# Shaping a minibinder for a bacterial peroxiredoxin

The target is a bacterial thioredoxin-dependent peroxiredoxin.

Target sequence: MLKEGDKLPFFDRLNQKDEAVKSEQFIGKKPLVVFFYPKNFTPGCTAEVCSFRDKYADFLEYGAEVIGVSVDSVRSHERFASSFDLPYSLLSDSDKSLQEAFKINPQFFGVLTRRVTFVFDKEGKLTLAHDSLNPISHIYKALKALKSETVV

Starting binder sequence: SEKRVLKAAQEAYEEILKELGKRSSDFLSEEALPEMSEVQKEAGRRIKKRVPDVDLSDDTIDDLFTLAVVLQDRKEAAEAQ

This is the structural model for those sequences.
């Protein structure tokens, strides 16, 4: 898994609205929260994305952006984001290339995407990698990491 | 022990689907989320019953349920070909 101080990996992907989301948009511009989750429309993953939605204003107050990543298709992400009014981008990792770029070790014989949240500072340096089965801990850990950055 | 726990999760979910006369894909929507939440709770109870000697946290059980959903979704996609 990426370590503290590692650089934001390159990505250039379409979100659920067919809009380009590129890693270079954030480097030197704003902090970025990237969270990986297993599967759209499952109860734990739905709770996680809705918790990020409910706290989205807090992330924006720190000047940060939030991106969700799962192996689901762009169409599935469109349905998921529409169903739950998600205000941030969801990126499809159906080829698992983002998991590989973030050096996420697979779980359960390579089947299940790990639930991991990464926080990068304004310069694109990793400040948090939170690997937890608890879907809700990801939100408060990410906010805590952003708060610590602004104090320094 | 990991294989036993994985098998317990797969069997619990498959058993519930059979009892309900439904496919896993029937639950992957906003409208189905309340029923899927109940299915998750029941699957968790059955997983614990199938491997009572293994100490599984609630978070681990929920993650095993998500894995069972992923595996079943793949199985249904393959059958549709």
């Amino acid at each position: 898994m990426l370590k503290e101080g590692d650089k934001l990996p390159f990505f250039d992907r379409l979100n659920q609205k067919d809009e380009a989301v590129k890693s270079e948009q954030f480097i030197g511009k704003k902090p970025l929260v990237v969270f990986f989750y297993p599967k759209n429309f499952t109860p734990g993953c739905t709770a996680e994305v809705c918790s990020f939605r409910d706290k989205y204003a807090d992330f924006l107050e720190y000047g940060a952006e939030v991106i969700g990543v799962s192996v689901d298709s762009v169409r599935s992400h469109e349905r998921f984001a529409s169903s739950f009014d998600l205000p941030y981008s969801l990126l499809s990792d159906s080829d698992k290339s983002l998991q590989e770029a973030f050096k996420i070790n697979p779980q359960f014989f390579g089947v299940l995407t790990r639930r991991v949240t990464f926080v990068f500072d304004k310069e694109g340096k990793l400040t948090l990698a939170h690997d937890s089965l608890n879907p809700i801990s990801h939100i408060y850990k990410a906010l805590k990491a952003l708060k610590s950055e602004t104090v320094v | 022990s990991e294989k036993r726990v994985l098998k317990a999760a797969q069997e619990a979910y498959e058993e519930i689907l059979k009892e309900l006369g439904k496919r896993s894909s029937d639950f992957l929507s906003e409208e189905a989320l309340p029923e899927m939440s109940e299915v998750q709770k029941e699957a968790g109870r059955r997983i614990k019953k199938r491997v009572p000697d293994v100490d599984l946290s609630d978070d681990t059980i929920d993650d095993l349920f998500t894995l069972a959903v992923v595996l079943q979704d793949r199985k249904e996609a393959a059958e549709a070909q």

All structures and binding outcomes here are computed predictions, and none has been measured.

## Helix 1 and the loop before helix 2

The template, meaning the best design so far, is at first the starting binder, whose K3 rests against target F109. Does K to E at position 3 make a tighter or a looser binder? Neither: predicted affinity is about the same, and the template keeps K3. E3 still touches F109, so the contact probably depends little on charge.

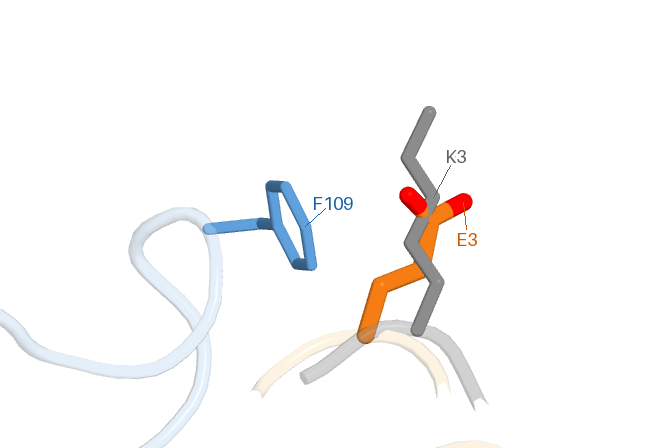
K to E at position 3 beside target F109, with the old side chain gray, the new one orange and the target blue. Each close-up shows one of several predicted models, with close polar atoms joined by dashes; the discussion ignores those that don't recur across predictions.

Binder L28, in a loop, lies against target F41 and has a backbone hydrogen bond to target R79. Would L to N at position 28 change binding? Essentially no, by prediction, so L28 stays. N28 keeps the hydrogen bond but loses F41, while binder R74 gains a hydrogen bond to the backbone of target V111. These changes may offset each other.

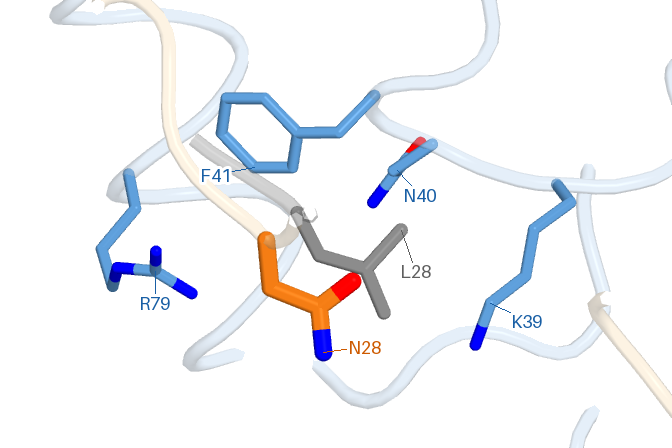
L to N at position 28, with target K39, N40, F41 and R79.

## Helix 2 and its surroundings

Binder L33, on helix 2, nestles against target P43, T46 and F84. Does L to I at position 33 weaken the binder? No, modelled binding is about unchanged, and leucine remains. I33 touches target F41 instead, suggesting that a similar hydrophobic side chain can find comparable packing nearby.

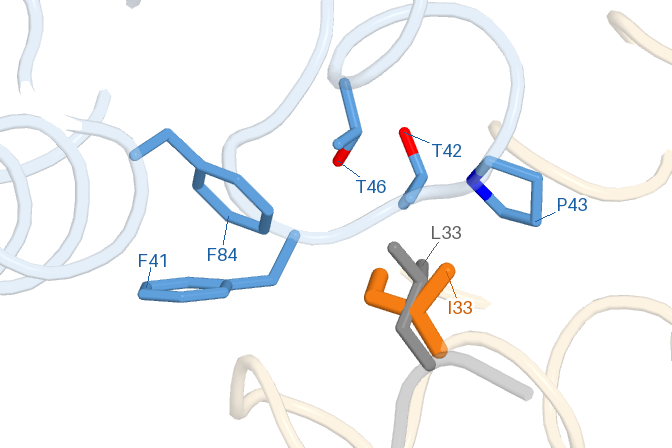
L to I at position 33, with target F41, P43, T46 and F84.

Binder K22 sits in a loop and has no consistent contact with the target. Does K to Y at position 22 reduce affinity? Yes, predicted affinity falls sharply, and the replacement is dropped. The variant has no reliably modelled binding position, and the contacts do not explain why.

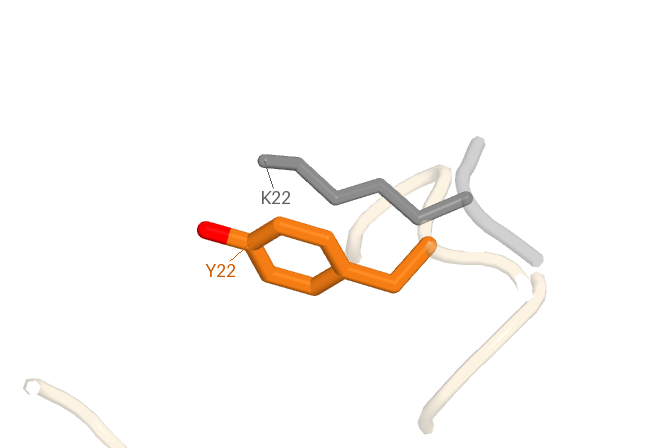
K to Y at position 22, laid onto the template's pose, with no target residue near enough to draw.

The next round returns to binder L33 and its contacts with target P43, T46 and F84. In what direction, if any, would L to H at position 33 move binding? Downward in the prediction, so the template stands. The variant's placement is uncertain, but a polar ring is probably a poor match for this largely nonpolar patch.

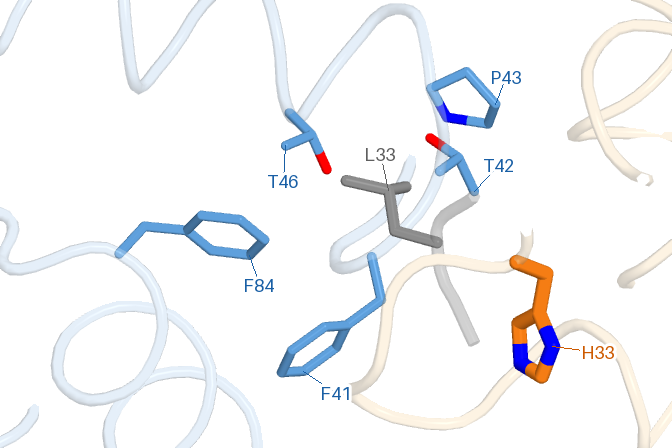
L to H at position 33, with target F41, P43, T46 and F84.

Glycine removes the side chain that meets those same target residues. Does L to G at position 33 give a tighter or a looser binder than the template? A far looser one, as computed, and L33 is retained. No dependable pose emerges. Glycine probably both forfeits the packing and makes helix 2 less stable.

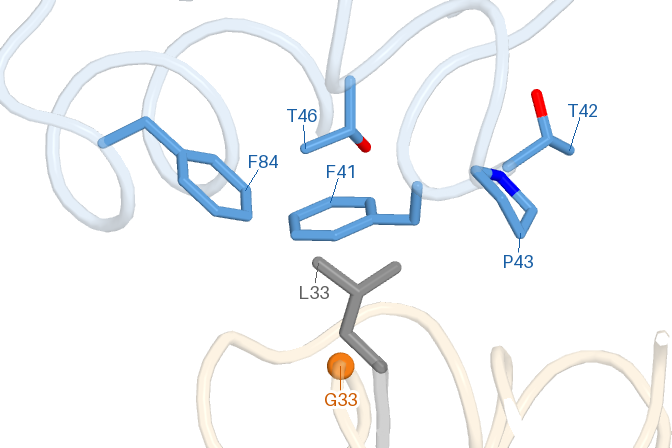
L to G at position 33, with target F41, P43, T46 and F84.

One turn along helix 2, binder M36 leans on target P43. Would M to W at position 36 make the binder behave any differently? Yes, it is predicted to bind much more weakly, so methionine stays. The complex cannot be modelled with confidence, and tryptophan may be too bulky for the space that flexible methionine occupies.

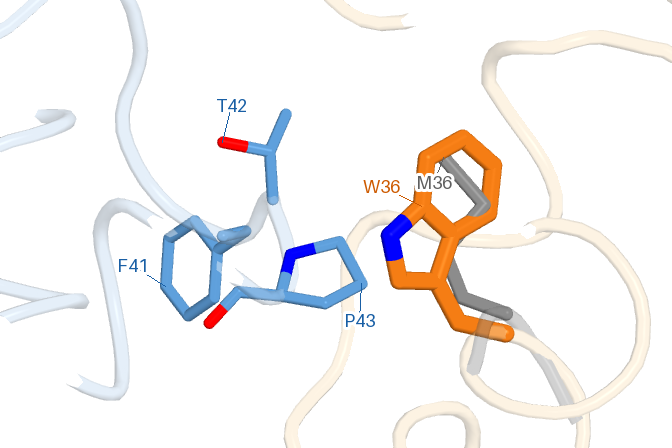
M to W at position 36, laid onto the template's pose, with target F41, T42 and P43.

Does M to Y at position 36, at the same contact with target P43, make a weaker binder? Yes, a far weaker one in the model, and it is set aside. Again the pose is unresolved. Together, the two replacements suggest that there is little room here for a rigid aromatic ring.

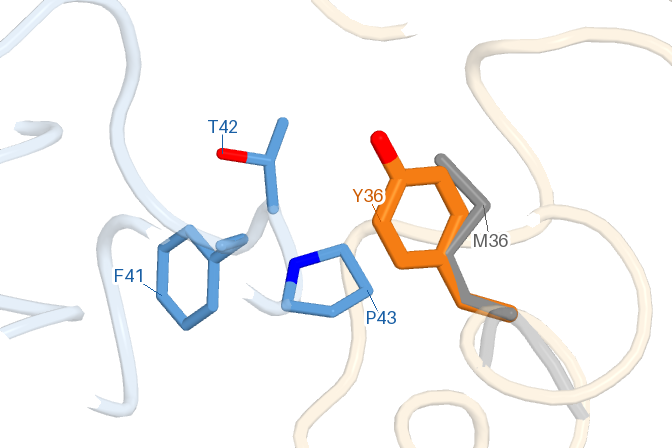
M to Y at position 36, laid onto the template's pose, with target F41, T42 and P43.

## Helices 1 and 3 against the target's loops

Binder R74, on helix 3, lies near another positive charge, target K96. Does R to K at position 74 reduce affinity? No, computed affinity seems steady, and the template keeps arginine. K74 has no lasting target contact, while binder E2 picks up target F109. The nearby like charge therefore appears to cost little.

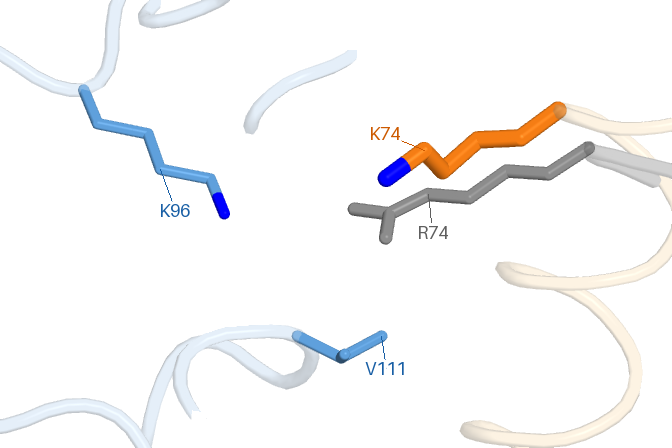
R to K at position 74, with target K96 and V111.

Binder E2, on helix 1, touches target F108. Which way, if any, would E to D at position 2 move binding? Predicted binding stays put, and so does the template. D2 touches target F109 instead, so the shorter acid may simply trade one phenylalanine for its neighbor.

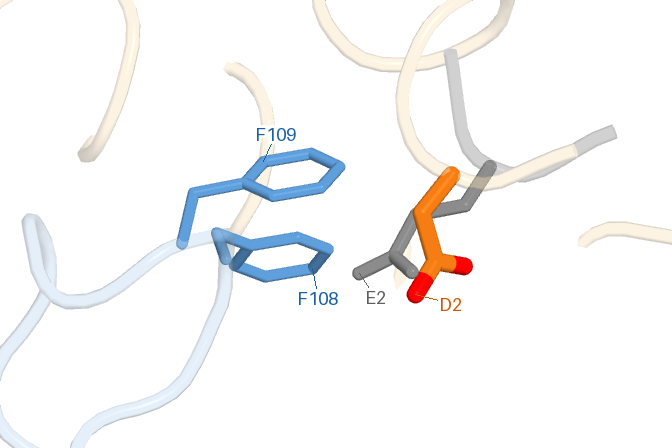
E to D at position 2, with target F108 and F109.

Binder V70, on helix 3, sits against target K39. Is the variant with V to F at position 70 tighter or looser than the template? Looser, by prediction, so valine remains. No trustworthy pose shows the new contacts, but the ring may crowd the target loops on either side.

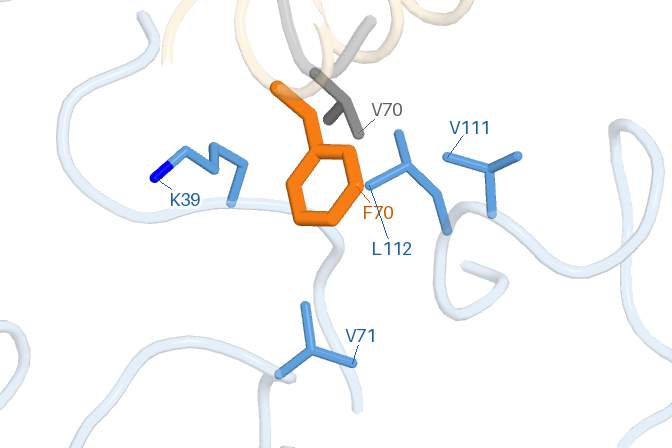
V to F at position 70, with target K39, V71, V111 and L112.

Binder T66, a turn earlier, fits against target P38 and T42. Would T to Y at position 66 alter binding? Yes, modelled binding is much weaker, and threonine is kept. The variant cannot be placed reliably, probably because tyrosine is too large for a spot where the helix runs close to the target.

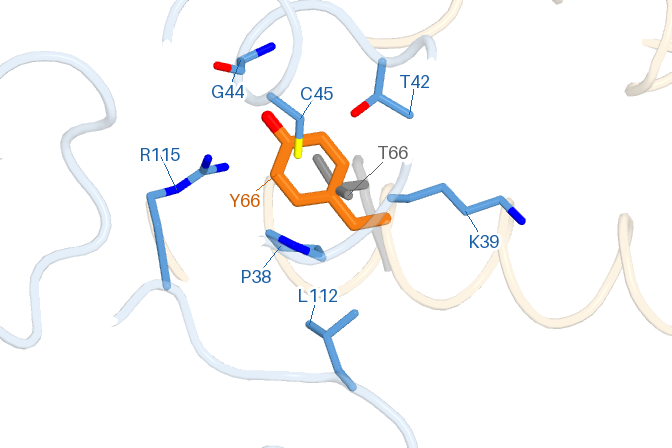
T to Y at position 66, with target residues including P38, T42, L112 and R115.

## Around the target's phenylalanines

Binder L28 still touches target F41 and has its backbone hydrogen bond to target R79. Does L to E at position 28 make a weaker binder? No, it is predicted to make a stronger one, which becomes the template. E28 keeps the F41 contact without the hydrogen bond. Binder V69 gains target K39, and binder E30 loses target S83. Unlike asparagine, glutamate may both rest on F41 and attract the positive R79 nearby.

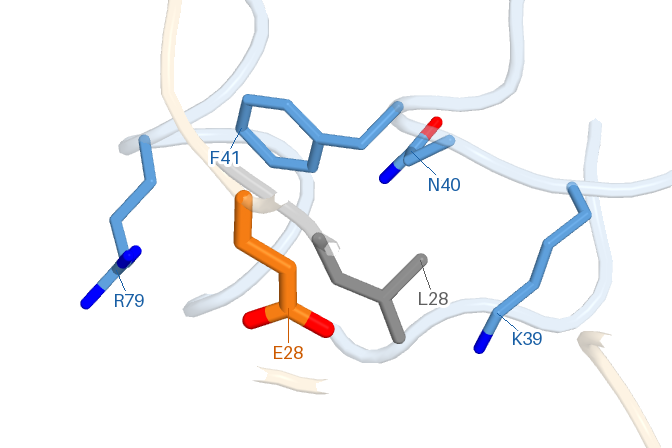
L to E at position 28, with target K39, N40, F41 and R79.

In the template that now carries E28, binder E2 lies against target F108. Does E to W at position 2 reduce affinity? Yes, computed affinity drops steeply, and E2 stays. No clear binding position is found. Since aspartate is tolerated, the cause could be added bulk, lost negative charge or both.

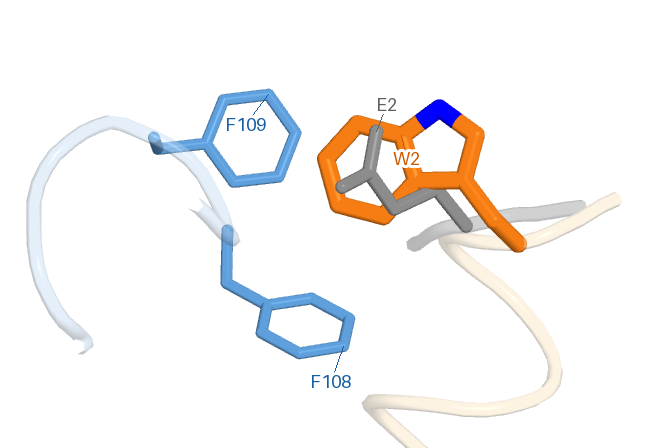
E to W at position 2, laid onto the template's pose, with target F108 and F109.

Binder E30, on helix 2, rests on target F84. In what direction would E to T at position 30 move binding, if at all? Far downward in the prediction, so glutamate is retained. T30 leaves F84 and only grazes target S83, and binder V69 loses target K39. Threonine is probably too short to reach F84, and its branching may also suit the helix less well.

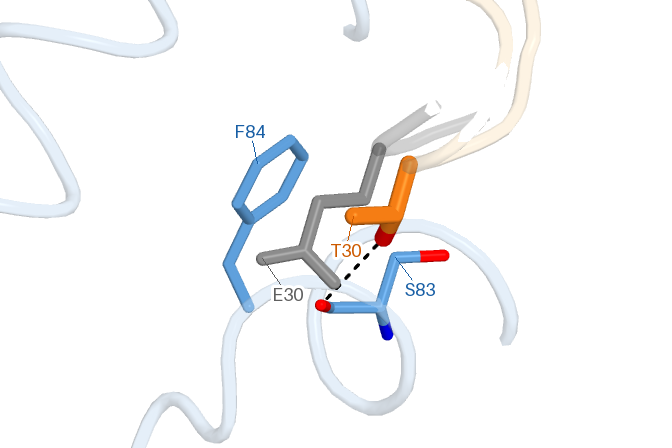
E to T at position 30, with target S83 and F84.

## The middle of helix 3

Binder L67 contacts F108, V111 and L112 in a target loop. Does L to A at position 67 give a tighter or a looser binder? Tighter, as modelled, and A67 joins E28 in the template. Alanine touches only L112. Binder L6 shifts from target F109 to F108, binder V70 gains target V111, and binder D63 loses a salt bridge to target R115. The smaller side chain may let the target loop settle more comfortably against helices 1 and 3.

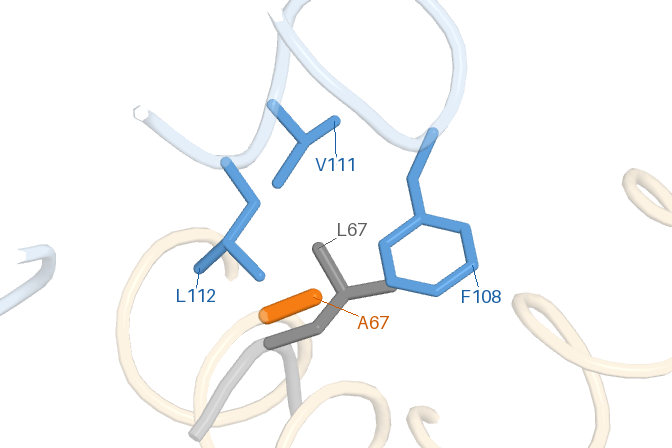
L to A at position 67, with target F108, V111 and L112.

In this template, binder D63 lies against target F108 and L112. Would D to A at position 63 leave the binder binding any differently? Yes, it is expected to bind more strongly, and A63 is carried forward. Alanine keeps only F108. Binder D59 gains target N134, while binder D62 forms a hydrogen bond to the backbone of target G44 and a salt bridge with target R115. Removing a charge from nonpolar surroundings probably helps, and it may free D62 to pair with R115.

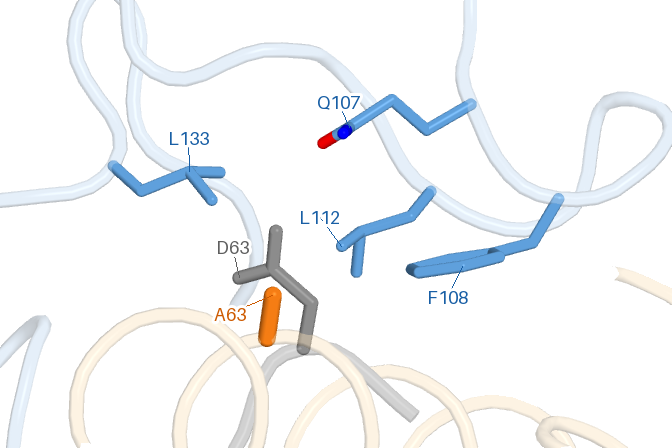
D to A at position 63, with target Q107, F108, L112 and L133.

Binder V70 now touches both K39 and V111 on the target. Does V to I at position 70 weaken the binder? No, predicted binding is essentially unchanged, and the template keeps valine. I70 holds the same partners, though binder A63 loses target F108. The site seems to accept an extra carbon without benefiting from it.

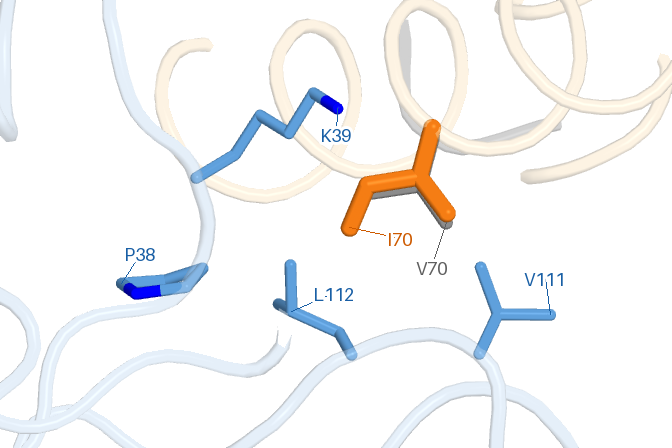
V to I at position 70, with target P38, K39, V111 and L112.

## The whole interface

The best design overall combines L to E at position 28, D to A at position 63 and L to A at position 67. It is predicted to bind far better than the starting binder, and its confidently modelled interface includes a salt bridge from binder E28 to target R79.

Final binder sequence: SEKRVLKAAQEAYEEILKELGKRSSDFESEEALPEMSEVQKEAGRRIKKRVPDVDLSDDTIDALFTAAVVLQDRKEAAEAQ

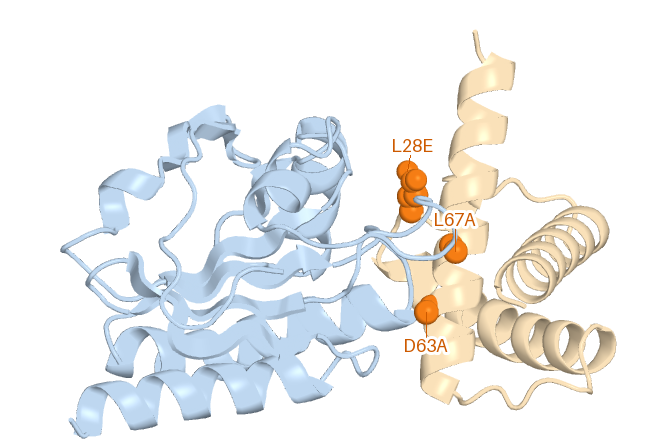
The final complex, with the target pale blue, the binder pale orange and the side chains that differ from the start as orange spheres.

What does this target want from a binder? Along helix 3, the predictions favor compact side chains: alanine at 63 and 67 against target F108 and L112, threonine at 66 against target P38 and T42, and valine or isoleucine at 70. They also favor acids that can meet the target's positive charges, with binder E28, D62 and D73 facing R79, R115 and K39 respectively.

On helix 2, the models prefer glutamate at 30 to reach target F84, leucine or isoleucine at 33, and flexible methionine at 36 beside target P43. Helix 1 covers target F108 and F109, and accepts either acid at 2 and either lysine or glutamate at 3.

The predictions argue against the aromatic replacements tried at binder positions 2, 22, 36, 66 and 70, against threonine at 30, and against histidine or glycine at 33.